Engineer: The target is a quercetin dioxygenase-like cupin family protein from Actinomycetes: MTDRMSPLDLRTAVGELMARAAAAGGRASRVVHAAPDHGFTQLLLALVADRELSDHENPGEALLHILSGRVRLTAGVDEWELLADQHLVIPRRRHRLLALEDSTVLLTIVKGRS

The starting nanobody, numbered sequentially along its chain, is: EVQLVESGGRLVRTGGSLRLSCAASGFPSNTRMVGWFRQAPGKEREVVAAIFPATGEITHASFVKGRFTISRDNAKNTVYLQMNSLKPEDTAVYYCAAVERDPRRRGKLKPYWGQGTQVTVSS

Predicted starting complex, target first:
Amino acid sequence: MTDRMSPLDLRTAVGELMARAAAAGGRASRVVHAAPDHGFTQLLLALVADRELSDHENPGEALLHILSGRVRLTAGVDEWELLADQHLVIPRRRHRLLALEDSTVLLTIVKGRS
Amino acid sequence: EVQLVESGGRLVRTGGSLRLSCAASGFPSNTRMVGWFRQAPGKEREVVAAIFPATGEITHASFVKGRFTISRDNAKNTVYLQMNSLKPEDTAVYYCAAVERDPRRRGKLKPYWGQGTQVTVSS
């Protein structure tokens, strides 16, 4: 059996998502992957410049990959400024994400097992 | 304040073509995005295509890429959507939108919407 699923072109997907974000108050997200059997979720997130995701914690390990733009991740007194093609394991504590430019990111969240 | 008026929506047969126009009173220099959106009954409004003036970048939603083309005529303050190979699933009210950056509020966007034009694609 041949898997006939088409690849997702992330460059095209982020353009669509940014248009949606611009029309919807500066943020938009799209599920790229989520399945009960896999234990992880991937989201595309678009933030218009100066938009922020508020302080929060992820429910497990989370990875942040910058596809375009520039963002600042803040956790307590620690900050990271990230550019396209940079990648960070998000700290397991409360954090905020600020778009310094129009930015698109891929977020991967691995749910923990209890 | 930007005024937007869509026109060109009508009944067409499956496989047909249609060109929508959006006449604007003007596009301010701080315009962030100009685009076409649509809303089918019982569904949320969705992106069809957009132009980002600062970069000149154009994007089309994946479900319409290859069939629809957005363009604009800056001298006429008009944005177009050329729609080819229409399907019944394209039946919707089509809205023109312009979004500007609020110069007084960092991170704030100010969308302007037209009243919409109905496109109906029959079998």

Analyst: All structures and binding outcomes here are computed predictions, and none rests on an experiment.

Engineer: Assume the nanobody takes Arg106→Pro and Leu109→Phe. Is binding predicted to drop?

Analyst: Yes, it's predicted to drop. In CDR3, Arg106 forms a salt bridge with target Asp50, and Leu109 rests against target Ala22, Gly25 and Val48. The candidate has no reliable bound arrangement. Lost charge, a constrained backbone or a bulky ring could each contribute.

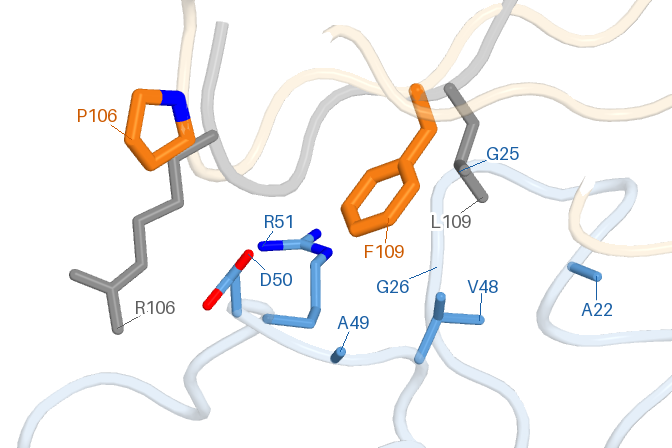
Arg106→Pro and Leu109→Phe near target Ala22, Val48 and Asp50, with old side chains gray, new ones orange and target residues blue. Each close-up shows one of several predicted models, with close polar atoms joined by dashes; only those that persist from model to model count as bonds in the text.

Engineer: Does the Thr59→Arg candidate retain less affinity than the baseline?

Analyst: Yes, it's predicted to retain less. Thr59, in CDR2, lies against target Gly15 and hydrogen-bonds to the backbone of target Glu16. Arginine leaves the binding mode uncertain, perhaps because a long, charged chain fits poorly so close to a helix.

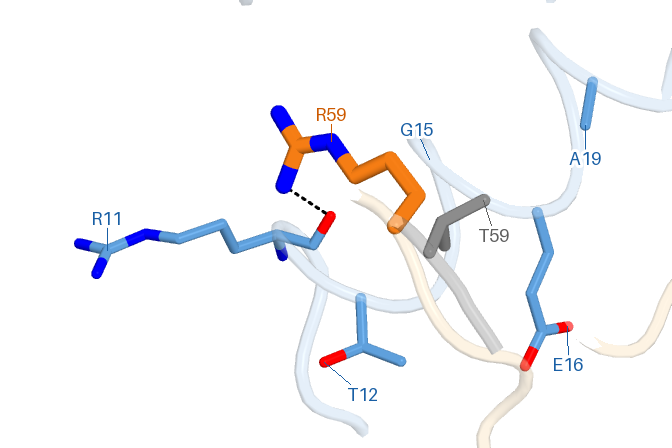
Thr59→Arg near target Thr12, Gly15 and Glu16.

Engineer: Met33→Asn with Arg101→Ile would impair recognition. True?

Analyst: True, modelled recognition suffers. Met33, in CDR1, covers target Ala22, while Arg101, in CDR3, only grazes target Ala49 and Asp50. No dependable complex emerges. Polar asparagine may be a poor partner for alanine's methyl group, but neither mutation is isolated.

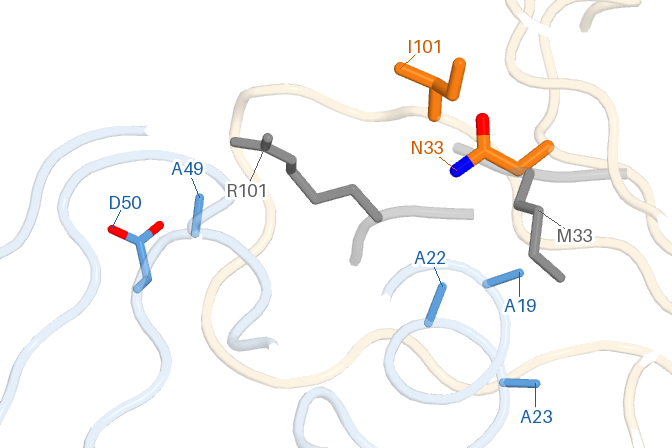
Met33→Asn and Arg101→Ile overlaid on the baseline pose, near target Ala22, Ala49 and Asp50.

Engineer: Should Thr59→Leu go into affinity maturation?

Analyst: No, it's predicted to undermine binding. Leucine is larger than threonine and lacks its hydroxyl, and the candidate cannot be placed with confidence. The spot beside target Gly15 and Glu16 may prefer something compact.

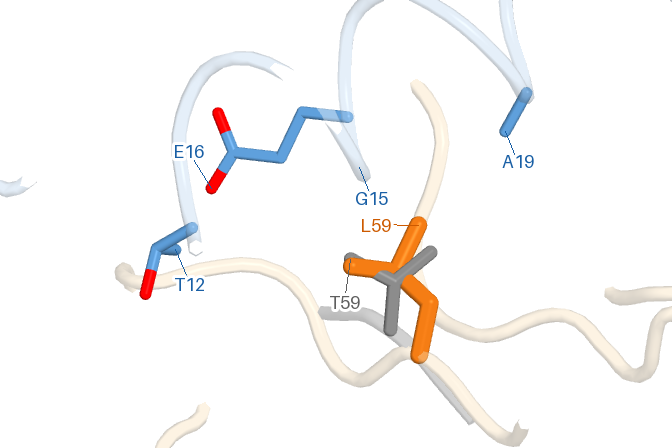
Thr59→Leu near target Gly15, Glu16 and Ala19.

Engineer: Suppose Val34→Ile is introduced. Is binding predicted to fall?

Analyst: No, it's predicted to stay about level. Neither side chain at this CDR1 position keeps contact with the target, which probably explains the indifference. Val34 stays.

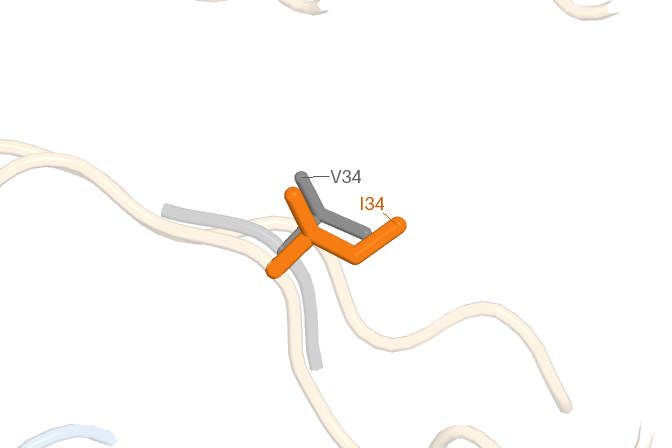
Val34→Ile, with no target residue close enough to draw.

Engineer: Does a candidate with Arg106→Ile and Gly107→Leu hold less affinity?

Analyst: No, predicted affinity is about the same. Ile106 gives up the salt bridge to target Asp50 but still touches it, and Leu107 settles against that aspartate, which glycine only skims. The nanobody's Arg101 takes up a salt bridge to it, possibly compensating. Neither mutation is kept.

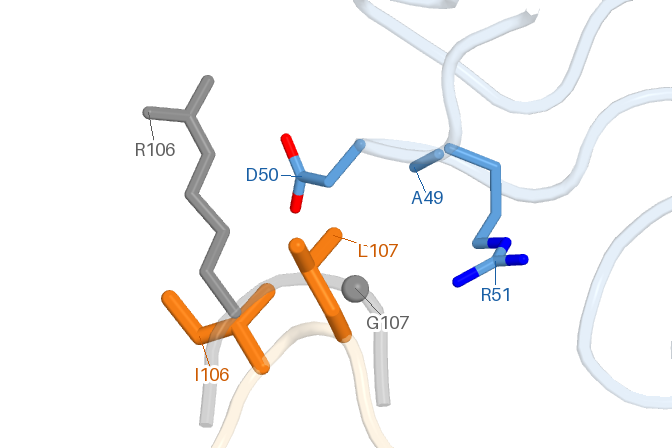
Arg106→Ile and Gly107→Leu near target Ala49, Asp50 and Arg51.

Engineer: Thr59→Tyr plus Val99→Leu would hurt recognition. Is that so?

Analyst: Yes, recognition is predicted to worsen. Thr59 meets target Gly15 and Glu16, and Val99, in CDR3, meets target Ala22. Both replacements add bulk against the helix, so crowding is plausible, though there is no trustworthy pose to show it.

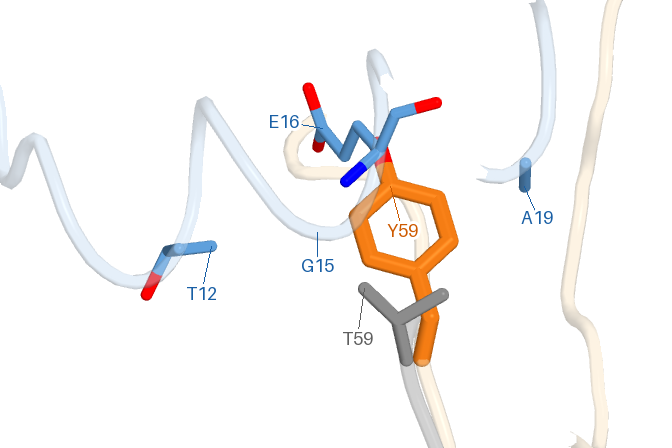
Thr59→Tyr overlaid on the baseline pose, near target Gly15 and Glu16.

Engineer: Does Gly107→Lys belong in the maturation round?

Analyst: Yes, it's predicted to boost binding, and it joins the baseline. Glycine only brushes target Ala49, Asp50 and Arg51, whereas Lys107 makes a backbone hydrogen bond to that arginine. Leu109 loses its contact with target Ala22. Since the new bond involves backbone, the benefit may come from steadying a flexible loop more than from charge.

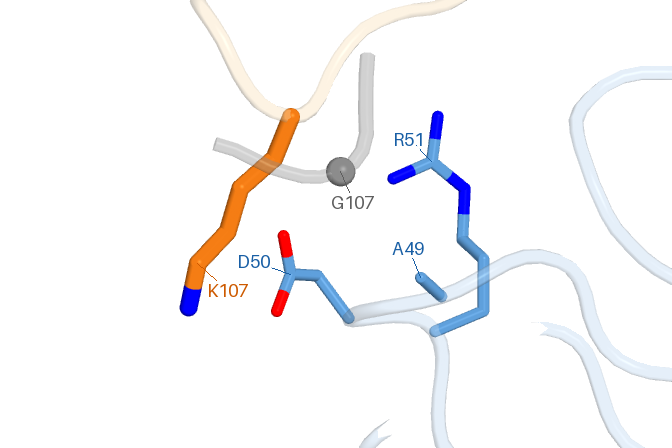
Gly107→Lys near target Ala49, Asp50 and Arg51.

Engineer: Assume Arg101→Asn and Pro111→Ala are added. Is binding predicted to drop?

Analyst: No, it's predicted to rise, and both carry forward. In the Lys107 baseline, Arg101 has a salt bridge to target Asp50, while Asn101 has no lasting contact. Position 111, in CDR3, lightly touches target Ala23 either way. Leu109 regains target Ala22, and framework Ser62 loses a hydrogen bond to target Glu16. These contacts don't readily explain the gain.

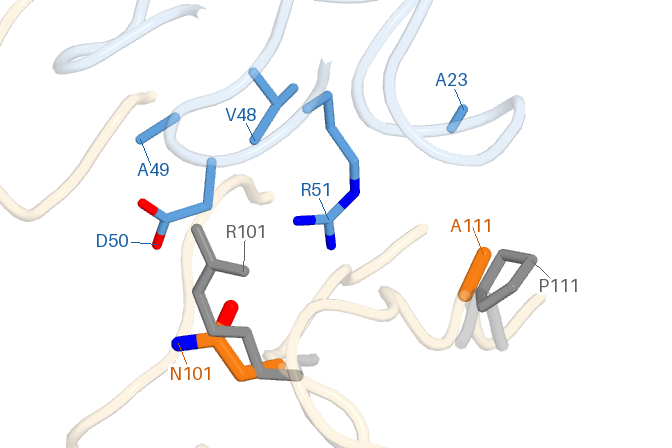
Arg101→Asn and Pro111→Ala near target Ala23, Ala49 and Asp50.

Engineer: Does the candidate with Arg32→Val and Val99→Leu retain less affinity?

Analyst: Yes, far less, by prediction. Valine cannot reproduce the salt bridge from CDR1's Arg32 to target Asp102, and leucine may crowd target Ala22, where Val99 sits. No convincing complex forms in the model, and the two effects can't be separated.

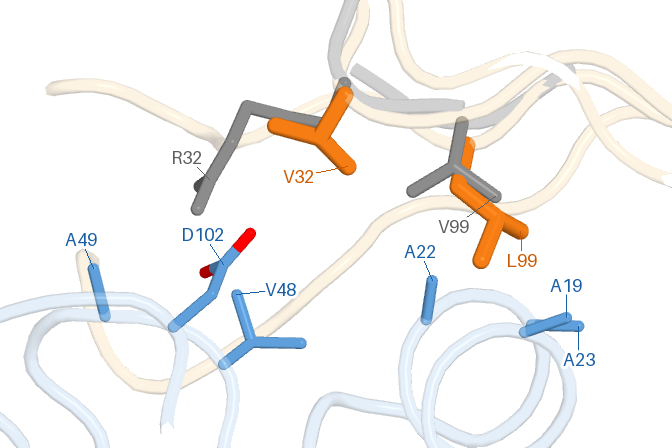
Arg32→Val and Val99→Leu overlaid on the baseline pose, near target Ala22 and Asp102.

Engineer: Phe52→Asp with Thr59→Val would impair recognition. True?

Analyst: True, computed recognition weakens. Phe52, in CDR2, covers target Met18 and Ala19, whereas Asp52 holds no steady contact. Met33 also loses target Ala22. Val59 still meets target Gly15, so the likelier cause is replacing a ring with a charge at a hydrophobic patch, although the pair doesn't prove it.

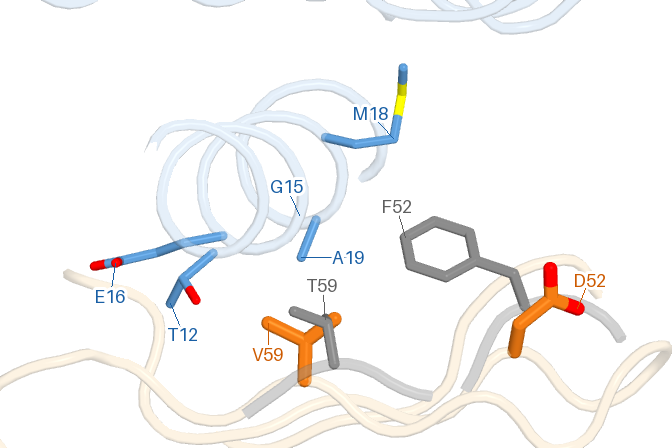
Phe52→Asp and Thr59→Val near target Gly15, Met18 and Ala19.

Engineer: Should Met33→Phe and Thr59→Asn go forward?

Analyst: No, they're predicted to weaken binding severely. The baseline's Met33 and Thr59 lie against target Ala22 and Gly15 respectively, and the candidate finds no reliable placement. A rigid ring may fit less easily than flexible methionine, and asparagine lacks threonine's shape. Either could matter.

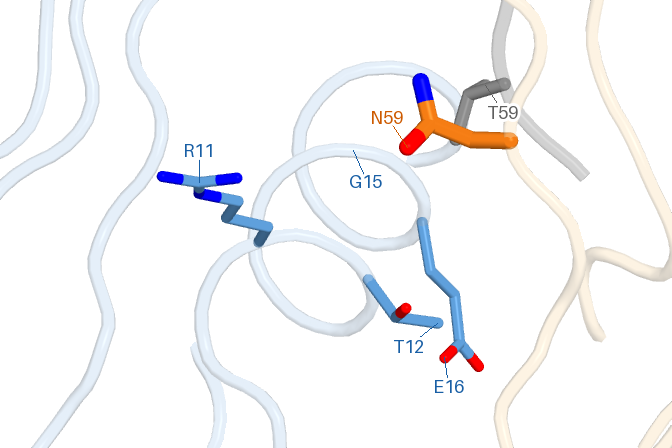
Thr59→Asn near target Thr12, Gly15 and Glu16.

Engineer: Suppose Phe52→Tyr and Lys108→Ser go in. Is binding predicted to decline?

Analyst: Yes, it's predicted to decline. Tyr52 touches target Ala19 and hydrogen-bonds to its backbone, but loses phenylalanine's contact with target Met18. In CDR3, Ser108 drops lysine's faint contact with target Arg51, and Val99 gains target Ala23. The new bond may not repay the lost hydrophobic contact, though Ser108 could contribute too.

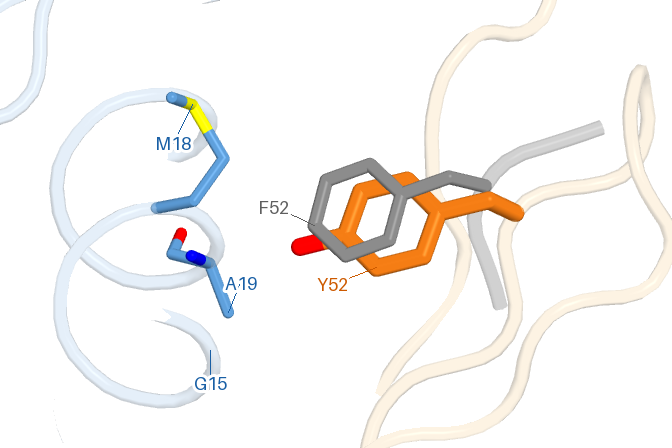
Phe52→Tyr near target Gly15, Met18 and Ala19.

Engineer: Does the candidate with Arg32→Tyr and Asn101→Arg retain less affinity than the baseline?

Analyst: No, it's predicted to hold far more, and it becomes the baseline. Tyr32 trades arginine's salt bridge to target Asp102 for a hydrogen bond, and lies against both that residue and target Ala22. Arg101, unlike the disengaged asparagine, supplies a salt bridge to the same aspartate. Met33 adds target Ala19, while Arg106 gains contact with target Ala49 and recovers its salt bridge to target Asp50. The mutations may cooperate, one adding surface while the other pairs the charge.

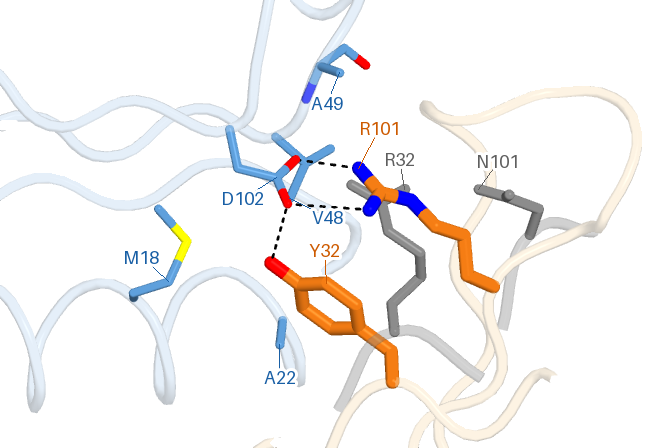
Arg32→Tyr and Asn101→Arg near target Ala22 and Asp102.

Engineer: Arg106→Val with Leu109→Ile would harm recognition. True?

Analyst: True, recognition is expected to suffer. Val106 touches target Asp50 but lacks arginine's salt bridge to it, its contact with target Ala49 and its hydrogen bond to the backbone of target Leu100. Ile109 exchanges target Ala22 and Val48 for Gly25. Lys107 stops leaning on target Arg51, and Tyr32 gains target Val48, apparently too little to compensate.

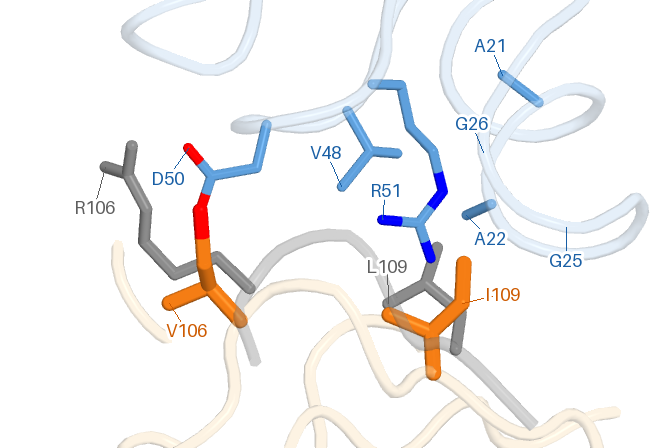
Arg106→Val and Leu109→Ile near target Ala22, Gly25, Val48 and Asp50.

Engineer: Should Lys107→Gln go into the maturation round?

Analyst: It's optional, as predicted binding hardly changes. Gln107 still lies against target Asp50 and Arg51, without the backbone hydrogen bond. Tyr32 adds contact with target Val48, and Arg106 adds packing against target Asp50. Positive charge at 107 therefore looks dispensable, but the baseline keeps lysine.

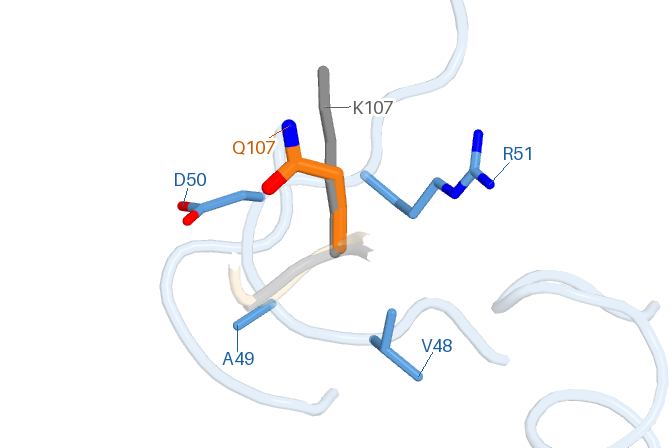
Lys107→Gln near target Asp50 and Arg51.

Engineer: Which candidate ranks highest overall?

Analyst: The one carrying Arg32→Tyr, Gly107→Lys and Pro111→Ala, with position 101 back at arginine. Its interface is confidently modelled, and its predicted binding is far better than the start's: EVQLVESGGRLVRTGGSLRLSCAASGFPSNTYMVGWFRQAPGKEREVVAAIFPATGEITHASFVKGRFTISRDNAKNTVYLQMNSLKPEDTAVYYCAAVERDPRRRKKLKAYWGQGTQVTVSS

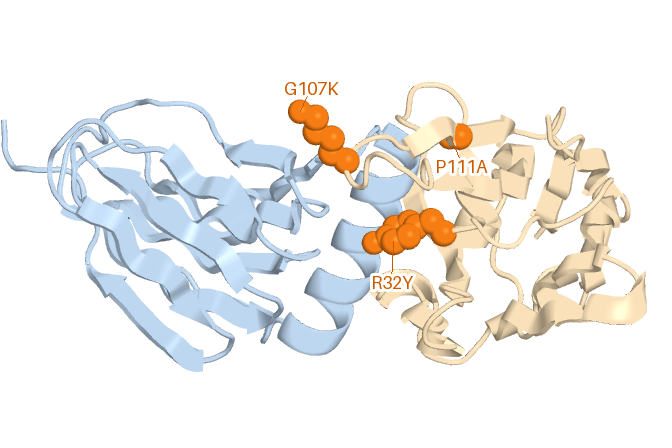
The final complex, with the target pale blue, the nanobody pale orange and side chains that differ from the start as orange spheres.

Engineer: What does this target want from a binder?

Analyst: The predictions favor close, mostly hydrophobic cover for the target's helical stretch from Gly15 to Ala23. The nanobody supplies Met33, Phe52, Val99 and Leu109, supported by framework Phe37, Val47 and Trp113, with compact Thr59 against the glycine.

They also favor polar partners for the target's aspartates: Tyr32 and Arg101 together for Asp102, and Arg106 for Asp50, although another arginine may stand in there. At nanobody position 107, lysine is preferred to glycine, and glutamine does about as well.

They argue against arginine or leucine at 59. Less certainly, because those mutations come in pairs, they also discourage enlarging Val99, adding polarity at Phe52, and replacing Met33 or Leu109.